The target is a putative HTH-type transcriptional regulator from Eubacteriales, or possibly one domain of it.

Target sequence: MDVEIKIDKNIETTKIVIYTKEMTDDISDLACKLSSNPSTIIMGFKDEKVFLLNRDDIFRFYTENNKIFASCLNENFKVKYRLYELEENLNGTSFIRISNSKIANFNKVSSLDMGISGTISLKFKNGDITFVSRRYVDKIKKYLNL

Starting antibody Fv, numbered sequentially along each chain: VH: EVQLVQSGAEVKKPGASVKVSCKASGYTFTNYYYYWVRQAPGQGLEWIGEIFAEDGETNFNEKFKSRATLTVDTSTSTAYLELSSLRSEDTAVYYCARAGNPGYWGQGTLVTVSS VL: DIQMTQSPSSLSASVGDRVTITCKASQNINKWLAWFQQKPGKAPKGLIYSASTLVSGVPSRFSGSGSGTDFTLTISSLQPEDFATYYCQQVNIIPFTFGQGTKVEIK

Predicted starting complex, target first:
């Protein structure tokens, strides 16, 4: 295993990227050992690379073409969890299911609007807007003491 | 500019079906709920149902649930209301609207049901 | 279904008058109420949401108040373009029912 360290003064947070042909138990164990808090790490997949995503940097999880993605500030990463697994694993956190196809991180919501039609729209820090589906509105209202 | 443009007026016989279209422009179609309201001549407004354009989830006023079908076509940014087993009391102007703030309404589609 | 009852069903008023329309819900809807204006042959136009928040671009002479079951739309100084029918709508529990409407006519 070769190790390379690249110094870039524009980096705000130190990142570790593992290049591997396939995911193995040894690689998974290494990723866990390198994480300062493994319960907050989500594995993301992009361009045949595995990224260790900090949960707190994720804006939302969403479904697109039967694949689940984690949306970060400027990038989207595929995740190998199903949406219901993410909902269960993130129970009690700021990640709340808002539709059949989305989980939102309320720590990344910049504003919300209770529109004319009795639904809730969320605006994220990056300007993206999404709607809470009708069946989740009552849960979200309770969560926010609205 | 946000717009909802509906299909033209329809004349139907009792027992027939009608399909009203609502074409959206000026924004991302899939981010919104679209809902349908009707108004019989000289009467008030009646909420029919809604559809979430992202996943096709629908909710209905129980009065219409057995006869109404709501669909979307994301490739054309168009929502549809289909109402079957038409009766004379279904004669009304049918409106589509986009949920949210501000809300936007189509111009309305007159459906006339007469024998 | 939540029934929405508006009062009055119609009224006659002059330009400059203060107009008050009330809307009563058959059960608690918190603040989840909207007000609409409709002119003959036109689609409804949103005025107020969440009982008291003005839709962007709506003149400040329109105001809304209330919570729970009792709600009020007020036009502080009626203008010629305000002669229309006004509807409340609850947006708390499906189906999102409308009041029967209040027609505001020129005196």
């Amino acid at each position: 295993m070769d190790v390379e360290i690249k110094i870039d003064k524009n980096i705000e947070t130190t990142k570790i990227v593992i290049y591997t042909k396939e995911m193995t138990d040894d690689i998974s164990d290494l990723a866990c050992k390198l994480s300062s808090n493994p319960s907050t790490i989500i594995m993301g997949f992009k361009d045949e690379k595995v990224f260790l995503l900090n949960r707190d940097d994720i804006f939302r999880f969403y479904t697109e073409n039967n694949k689940i993605f984690a949306s970060c500030l400027n990038e989207n990463f595929k995740v190998k969890y199903r949406l219901y697994e993410l909902e269960e694993n993130l129970n009690g956190t700021s990640f709340i299911r808002i539709s059949n196809s989305k989980i939102a991180n309320f720590n990344k919501v910049s504003s919300l609007d209770m529109g004319i039609s009795g639904t809730i729209s969320l605006k994220f820090k990056n300007g993206d807007i999404t709607f809470v589906s009708r069946r989740y509105v009552d849960k979200i209202k309770k969560y926010l003491n609205l | 500019e946000v717009q909802l443009v509906q299909s033209g007026a329809e004349v139907k016989k009792p027992g027939a079906s009608v399909k009203v279209s609502c074409k959206a422009s000026g924004y991302t179609f899939t981010n919104y709920y679209y809902y349908w309201v009707r108004q019989a001549p000289g009467q008030g407004l009646e909420w029919i149902g809604e559809i979430f354009a992202e996943d096709g989830e629908t909710n209905f006023n129980e009065k219409f649930k057995s006869r109404a079908t709501l669909t979307v076509d994301t490739s054309t940014s168009t929502a549809y209301l289909e109402l079957s087993s038409l009766r004379s009391e279904d004669t009304a102007v049918y409106y589509c609207a986009r949920a949210g703030n501000p809300g936007y309404w189509g111009q309305g589609t007159l459906v006339t049901v007469s024998s | 279904d939540i029934q929405m009852t508006q009062s009055p069903s119609s009224l006659s008023a002059s330009v400059g008058d203060r107009v008050t329309i009330t809307c009563k819900a058959s059960q608690n809807i918190n603040k989840w109420l909207a007000w609409f204006q409709q002119k003959p042959g036109k689609a409804p136009k949103g005025l107020i949401y969440s009982a008291s928040t003005l839709v962007s671009g709506v003149p400040s002479r329109f105001s809304g108040s209330g919570s729970g079951t009792d709600f009020t739309l007020t036009i502080s100084s009626l203008q010629p373009e305000d002669f229309a029918t006004y509807y409340c709508q609850q947006v708390n529990i499906i189906p999102f029912t409308f009041g029967q409407g209040t027609k505001v006519e020129i005196k």

All structures and outcomes here are computed predictions rather than measurements.

## Design 1

Q: Should I expect VL Ile94Leu to boost binding over the parent sequence, the best design so far?

A: No, expect essentially no change. Both side chains rest against target Arg134 from CDR-L3, so this spot seems to accept either hydrophobic shape. The starting sequence remains the parent.

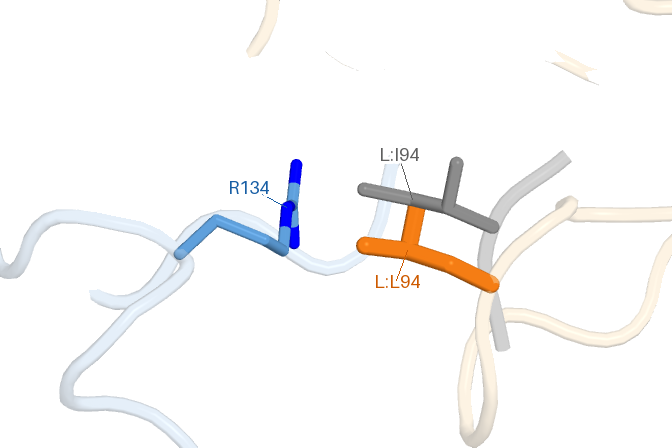
VL Ile94Leu beside target Arg134, with the old side chain gray, the new one orange and the target blue. Each close-up shows one of several predicted models, with close polar atoms joined by dashes; the discussion ignores those that don't recur across predictions.

## Design 2

Q: Give a verdict on VH Tyr32Trp, VH Asn59Glu and VL Phe96Gln: tighter, looser, or the same predicted binding?

A: Far looser, and no reliable binding arrangement emerges. In the parent, VH Tyr32 lies against target Phe131, while VL Phe96 presses on target Arg134 and VH Asn59 only grazes it. Losing the ring beside that arginine may be costly, but the three mutations cannot be separated. None is kept.

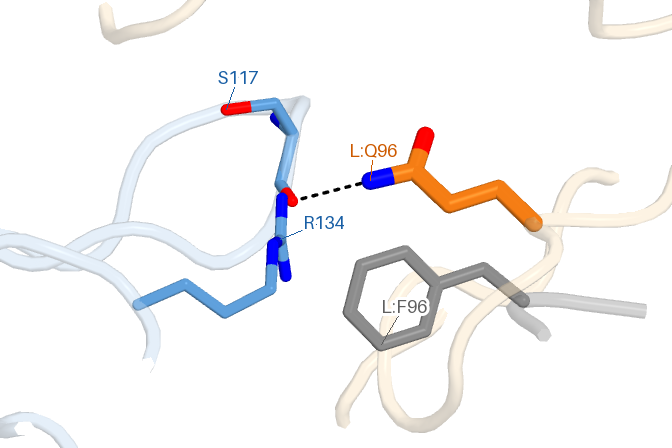
VL Phe96Gln with target Ser117 and Arg134.

## Design 3

Q: Classify the predicted effect of VH Asn31His and Tyr32Ile on affinity: enhancing, neutral, or detrimental?

A: Neutral. In CDR-H1, His31 brushes target Phe131 as lightly as asparagine does, and Ile32 takes over the tyrosine's packing against it. VH position 32 apparently can do without an aromatic ring. The parent stays.

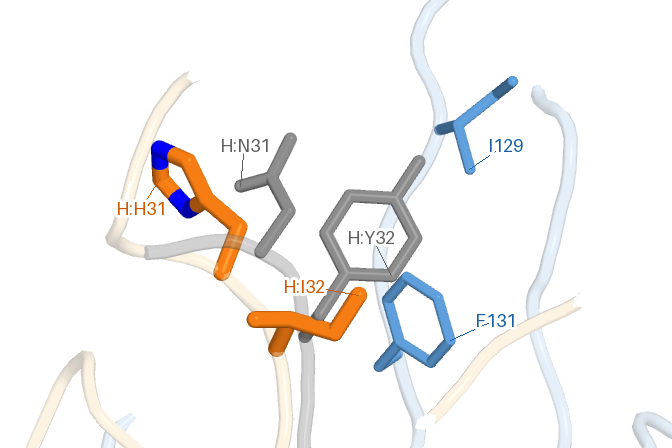
VH Asn31His and Tyr32Ile with target Ile129 and Phe131.

## Design 4

Q: Is predicted binding enhanced by VH Phe52Tyr, VH Asp55Glu and VL Ile94Leu?

A: Yes, enhanced. In CDR-H2, Phe52 packs against target Phe131 and Ser133; tyrosine keeps the Ser133 contact and adds a hydrogen bond to target Lys102. VH Asp55 hardly reaches target Asn100, whereas the longer glutamate hydrogen-bonds to target Ser99, Ser101 and the backbone of Asn100 and Ser101.

VL Leu94 still meets target Arg134 and is neutral alone, so the gain probably comes from one or both VH mutations. All three enter the parent sequence.

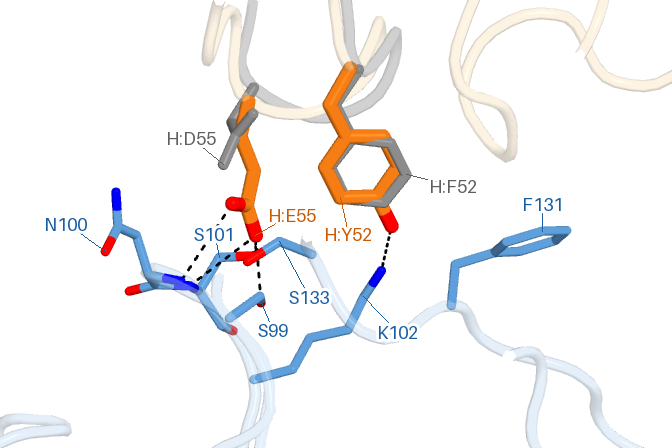
VH Asp55Glu and Phe52Tyr with target Ser99, Asn100, Ser101, Lys102, Phe131 and Ser133.

## Design 5

Q: Is the antibody predicted to bind better with VH Asn31Ile?

A: Yes, better. Asparagine only skims target Phe131, while isoleucine settles against target Ile129, a hydrophobic pairing that plausibly explains the gain. VH Tyr52 also picks up a hydrogen bond to the target Phe131 backbone, though VH Glu55 lets go of target Asn100. Ile31 is carried forward.

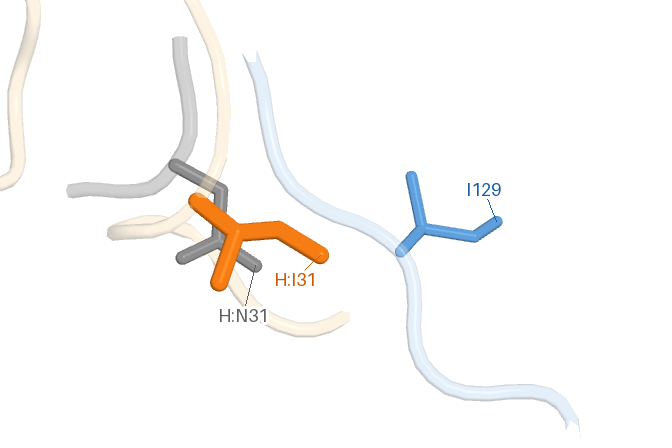
VH Asn31Ile with target Ile129.

## Design 6

Q: Should I expect VH Tyr33Gly, VH Glu57Pro and VL Phe96Pro to boost binding?

A: No, expect a steep decline, with no dependable model of the complex. The parent's VH Tyr33 lies across target Thr119, Phe131 and Ser133 and hydrogen-bonds to the Arg134 backbone. VL Phe96 leans on that arginine, and VH Glu57 makes only glancing contacts nearby. Removing two rings likely hollows out the interface, and prolines may distort the loops. The parent is retained.

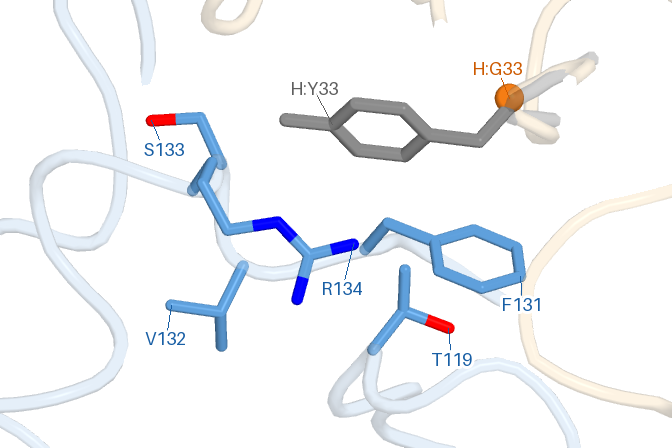
VH Tyr33Gly laid onto the parent's pose, with target Thr119, Phe131, Ser133 and Arg134.

## Design 7

Q: What is the verdict on VL Tyr49Leu and Ser50Asn: tighter, looser, or the same predicted binding?

A: Looser. The framework tyrosine covers target Gly115 and Ile116, but leucine reaches only Ile116. In CDR-L2, Asn50 is as marginal to target Met114 as serine is. Reduced coverage of this target loop may be the cause, though contacts also shift elsewhere. Neither mutation is kept.

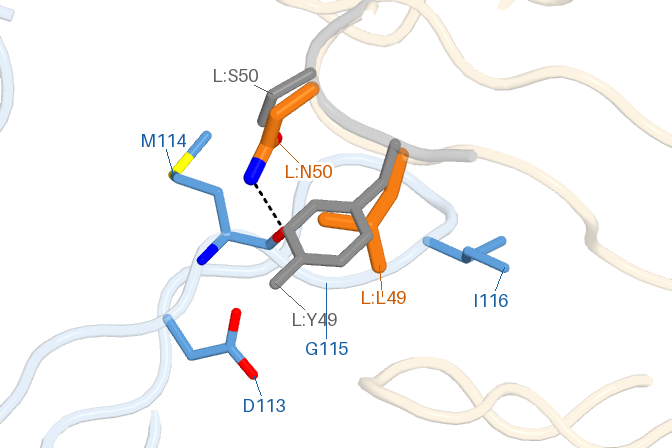
VL Tyr49Leu and Ser50Asn with target Asp113, Met114, Gly115 and Ile116.

## Design 8

Q: Is the predicted effect of VH Glu55Leu and Ala99Lys enhancing, neutral, or detrimental?

A: Strongly detrimental, and the antibody cannot be placed with confidence. Leucine cannot make VH Glu55's hydrogen bonds to target Ser99 and Ser101. In CDR-H3, a long, charged lysine replaces an alanine tucked against target Phe131, where room may be scarce. Either could be responsible, and both are dropped.

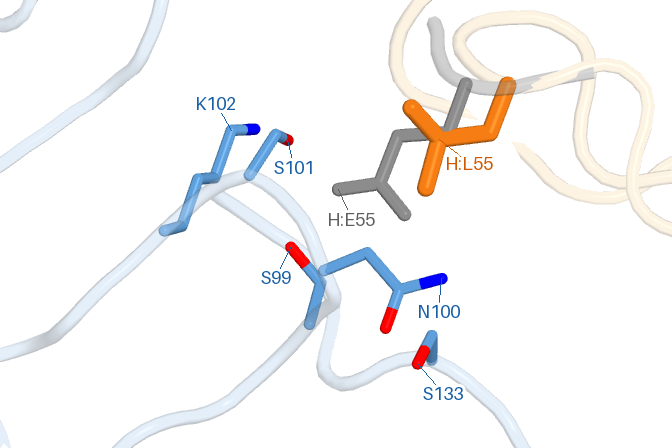
VH Glu55Leu with target Ser99, Asn100, Ser101 and Lys102.

## Design 9

Q: Is predicted binding enhanced by VH Tyr33Asp and Glu57Tyr?

A: No, greatly diminished, with no trustworthy bound structure. VH Glu57 is peripheral in the parent, so suspicion falls on VH position 33. A short, charged aspartate seems a poor substitute for a ring spread over target Thr119, Phe131 and Ser133, although it is not tested alone. The parent stands.

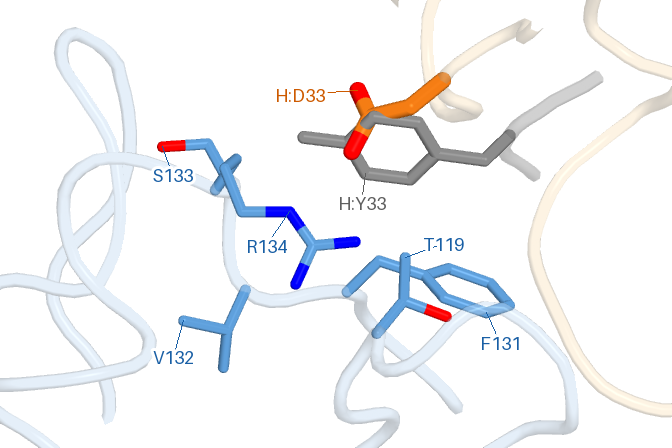
VH Tyr33Asp with target Thr119, Phe131, Ser133 and Arg134.

## Design 10

Q: Does the modelled antibody bind better with VH Ile31Asn and Glu55Asp?

A: No, far worse. Asparagine gives up the packing on target Ile129, and the shorter aspartate bonds to target Asn100 instead of Ser99 and Ser101. VH Tyr52 also loses its hydrogen bond to target Lys102. With the same charge at VH position 55, reach may be what matters there, though reverting position 31 probably shares the blame. The parent keeps Ile31 and Glu55.

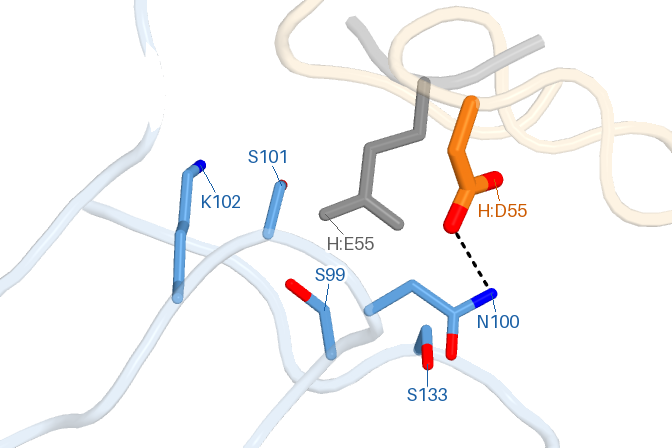
VH Glu55Asp with target Ser99, Asn100, Ser101 and Lys102.

## Design 11

Q: Should I expect VH Tyr33His and Gly103Asp to boost binding?

A: Yes, a boost is predicted. Histidine keeps a ring against target Thr119 and Phe131, while giving up the tyrosine's contacts with Ser133 and the Arg134 backbone. VH Glu57 now hydrogen-bonds to target Ser133 and the Arg135 backbone, perhaps compensating.

In CDR-H3, Asp103 packs against target Ile116, where glycine has no lasting contact, and the VH Gly100 backbone switches its hydrogen bond from target Ser117 to Ile116. The credit cannot be divided, and both mutations join the parent.

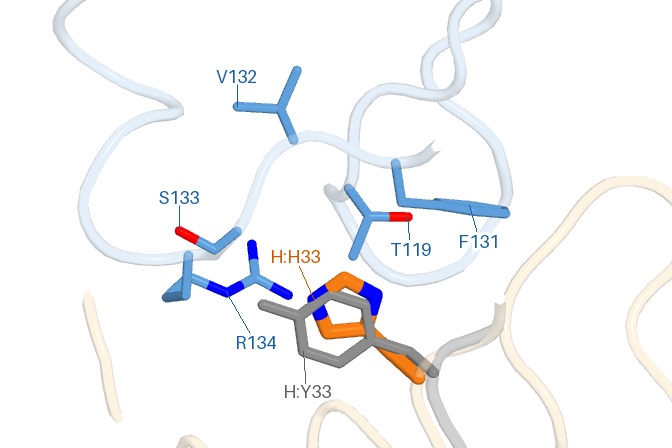
VH Tyr33His with target Thr119, Phe131, Ser133 and Arg134.

## Design 12

Q: Give a verdict on VH Ala99Gln and VL Asn30Ile: tighter, looser, or the same predicted binding?

A: Looser. Glutamine hydrogen-bonds to target Thr119 and packs on Phe131, both of which alanine only brushes in this parent. However, VH His33 loses Phe131 and VH Gly100 loses its bond to target Ile116, suggesting that the extra bulk displaces its neighbors. VL position 30, in CDR-L1, also loses a faint contact with target Leu146. The parent is unchanged.

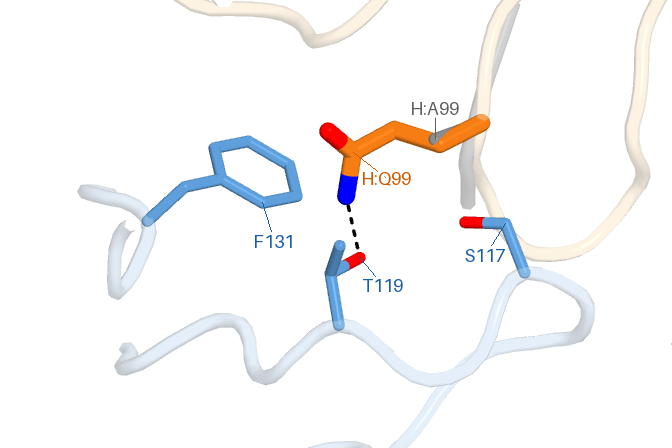
VH Ala99Gln with target Ser117, Thr119 and Phe131.

## Design 13

Q: Classify VH Ala99Gly and Asn101Tyr: enhancing, neutral, or detrimental to predicted affinity?

A: Neutral. Glycine, like alanine, stays at the fringe of target Ser117 and Phe131. Tyrosine forfeits VH Asn101's hydrogen bond to target Asp113, but gains elsewhere, including a bond from VL Asn92 to target Lys141, may offset the loss. Neither mutation is adopted.

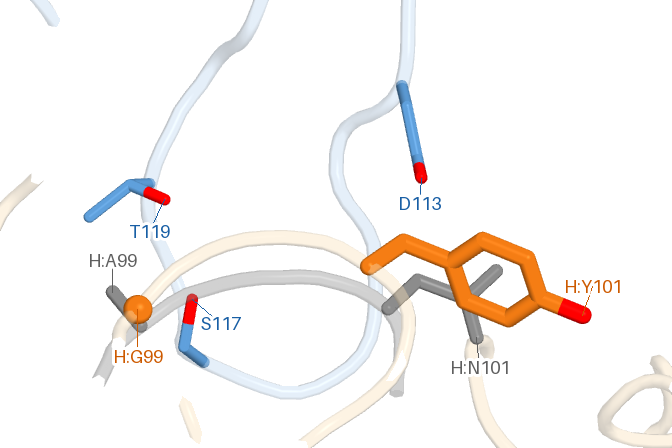
VH Ala99Gly and Asn101Tyr with target Asp113, Ser117 and Thr119.

## Design 14

Q: Is predicted binding enhanced by VH Tyr52Ile and Ala99Leu?

A: No, sharply diminished. Isoleucine still touches target Ser133, but loses the tyrosine's packing on Phe131 and its hydrogen bonds to Lys102 and the Phe131 backbone. Leucine presses on target Ser117, and VH Gly100 again loses its bond to Ile116. Lost polar contacts and crowding may both contribute. The parent stays.

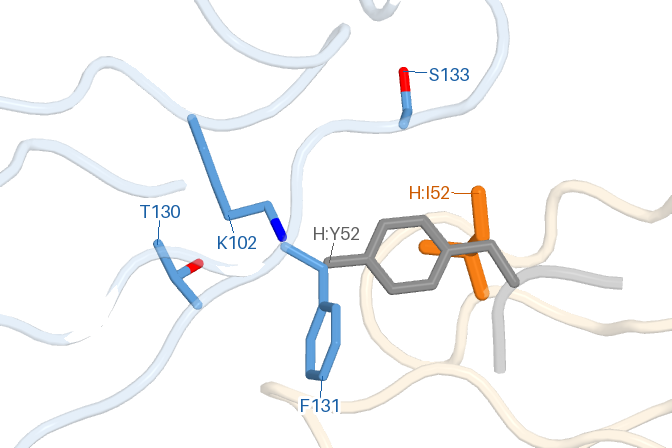
VH Tyr52Ile with target Lys102, Thr130, Phe131 and Ser133.

## Design 15

Q: Is the antibody expected to bind better with VH Ile31Gly and Tyr52Phe?

A: No, worse. Phenylalanine preserves the packing on target Phe131 and Ser133, but lacks the hydroxyl that bonds to Lys102 and the Phe131 backbone. Glycine gives up isoleucine's contact with target Ile129, a light one in this parent. The hydroxyl looks valuable, though its effect is not isolated. Both mutations are discarded.

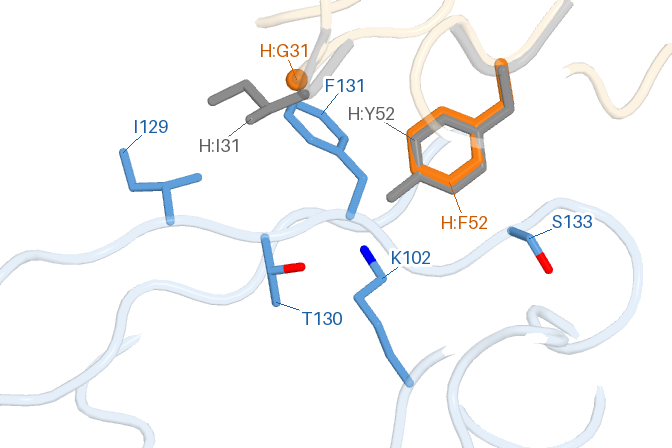
VH Tyr52Phe and Ile31Gly with target Lys102, Ile129, Phe131 and Ser133.

## Design 16

Q: Should I expect VH Tyr35Trp and VL Val91Thr to boost binding?

A: Yes, a boost is likely. In CDR-H1, the larger ring extends the tyrosine's contact with target Ser117 to include Ile116. In CDR-L3, valine packs on target Ser117 and Gly118, while threonine only grazes Gly118. VH Ala99 and Asn101 also close in on target Ser117 and Gly115, so this loop may be better seated overall. Both mutations pass into the parent.

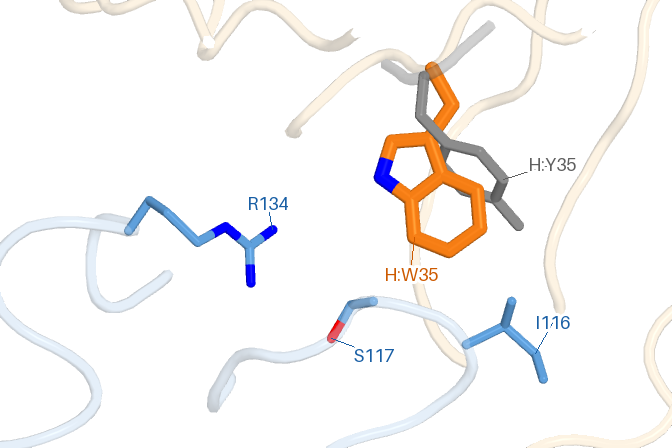
VH Tyr35Trp with target Ile116, Ser117 and Arg134.

## Design 17

Q: What is the verdict on VL Thr91Val: tighter, looser, or the same predicted binding?

A: Looser. Valine packs more closely on target Gly118, yet VL Phe96 loses that residue, VH Asn101 loses target Gly115, and VH Ile31 loses target Ile129. With VH Trp35 present, threonine is therefore favored, possibly because it lets other residues fit better. Its own sparse contacts do not explain the preference. Thr91 stays.

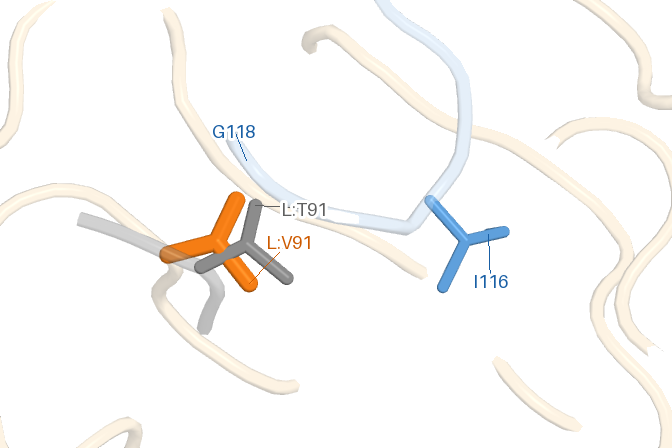
VL Thr91Val with target Ile116 and Gly118.

## What the predictions favor

Design 16 is the best overall, with a confidently modelled interface and far better predicted binding than the start. It carries VH Asn31Ile, Tyr33His, Tyr35Trp, Phe52Tyr, Asp55Glu and Gly103Asp, plus VL Val91Thr and Ile94Leu.

Final sequence: VH: EVQLVQSGAEVKKPGASVKVSCKASGYTFTIYHYWWVRQAPGQGLEWIGEIYAEEGETNFNEKFKSRATLTVDTSTSTAYLELSSLRSEDTAVYYCARAGNPDYWGQGTLVTVSS VL: DIQMTQSPSSLSASVGDRVTITCKASQNINKWLAWFQQKPGKAPKGLIYSASTLVSGVPSRFSGSGSGTDFTLTISSLQPEDFATYYCQQTNILPFTFGQGTKVEIK

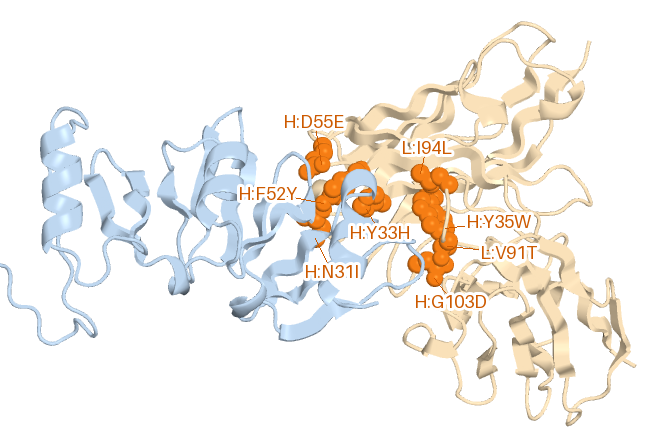
The final complex, with the target pale blue, the binder pale orange and side chains that differ from the start as orange spheres.

Around target Ile129 and Phe131, the predictions favor hydrophobic isoleucine at VH 31, tyrosine or isoleucine at VH 32, and a ring at VH 33. The polar patch of target Ser99, Ser101 and Lys102 suits hydrogen-bonding partners with enough reach, namely VH Tyr52 and Glu55, alongside a salt bridge from VH Glu54. Target Arg134 pairs with VH Glu50 and rests against VL Phe96 and either leucine or isoleucine at VL 94.

The target loop from Asp113 to Gly118 is best served by broad aromatic cover from VH Trp35 and VL Trp32, Phe36 and Tyr49. VH Asp103 and the VH Gly100 backbone meet its Ile116, and threonine is preferred to valine at VL 91.

The predictions argue against side chains larger than alanine at VH 99, losing the rings at VH 33, VL 49 or VL 96, removing the VH Tyr52 hydroxyl, and making VH Glu55 shorter or nonpolar. These cautions come from combined mutations, so they are less certain than the single-mutation evidence for VH Ile31 and VL Thr91.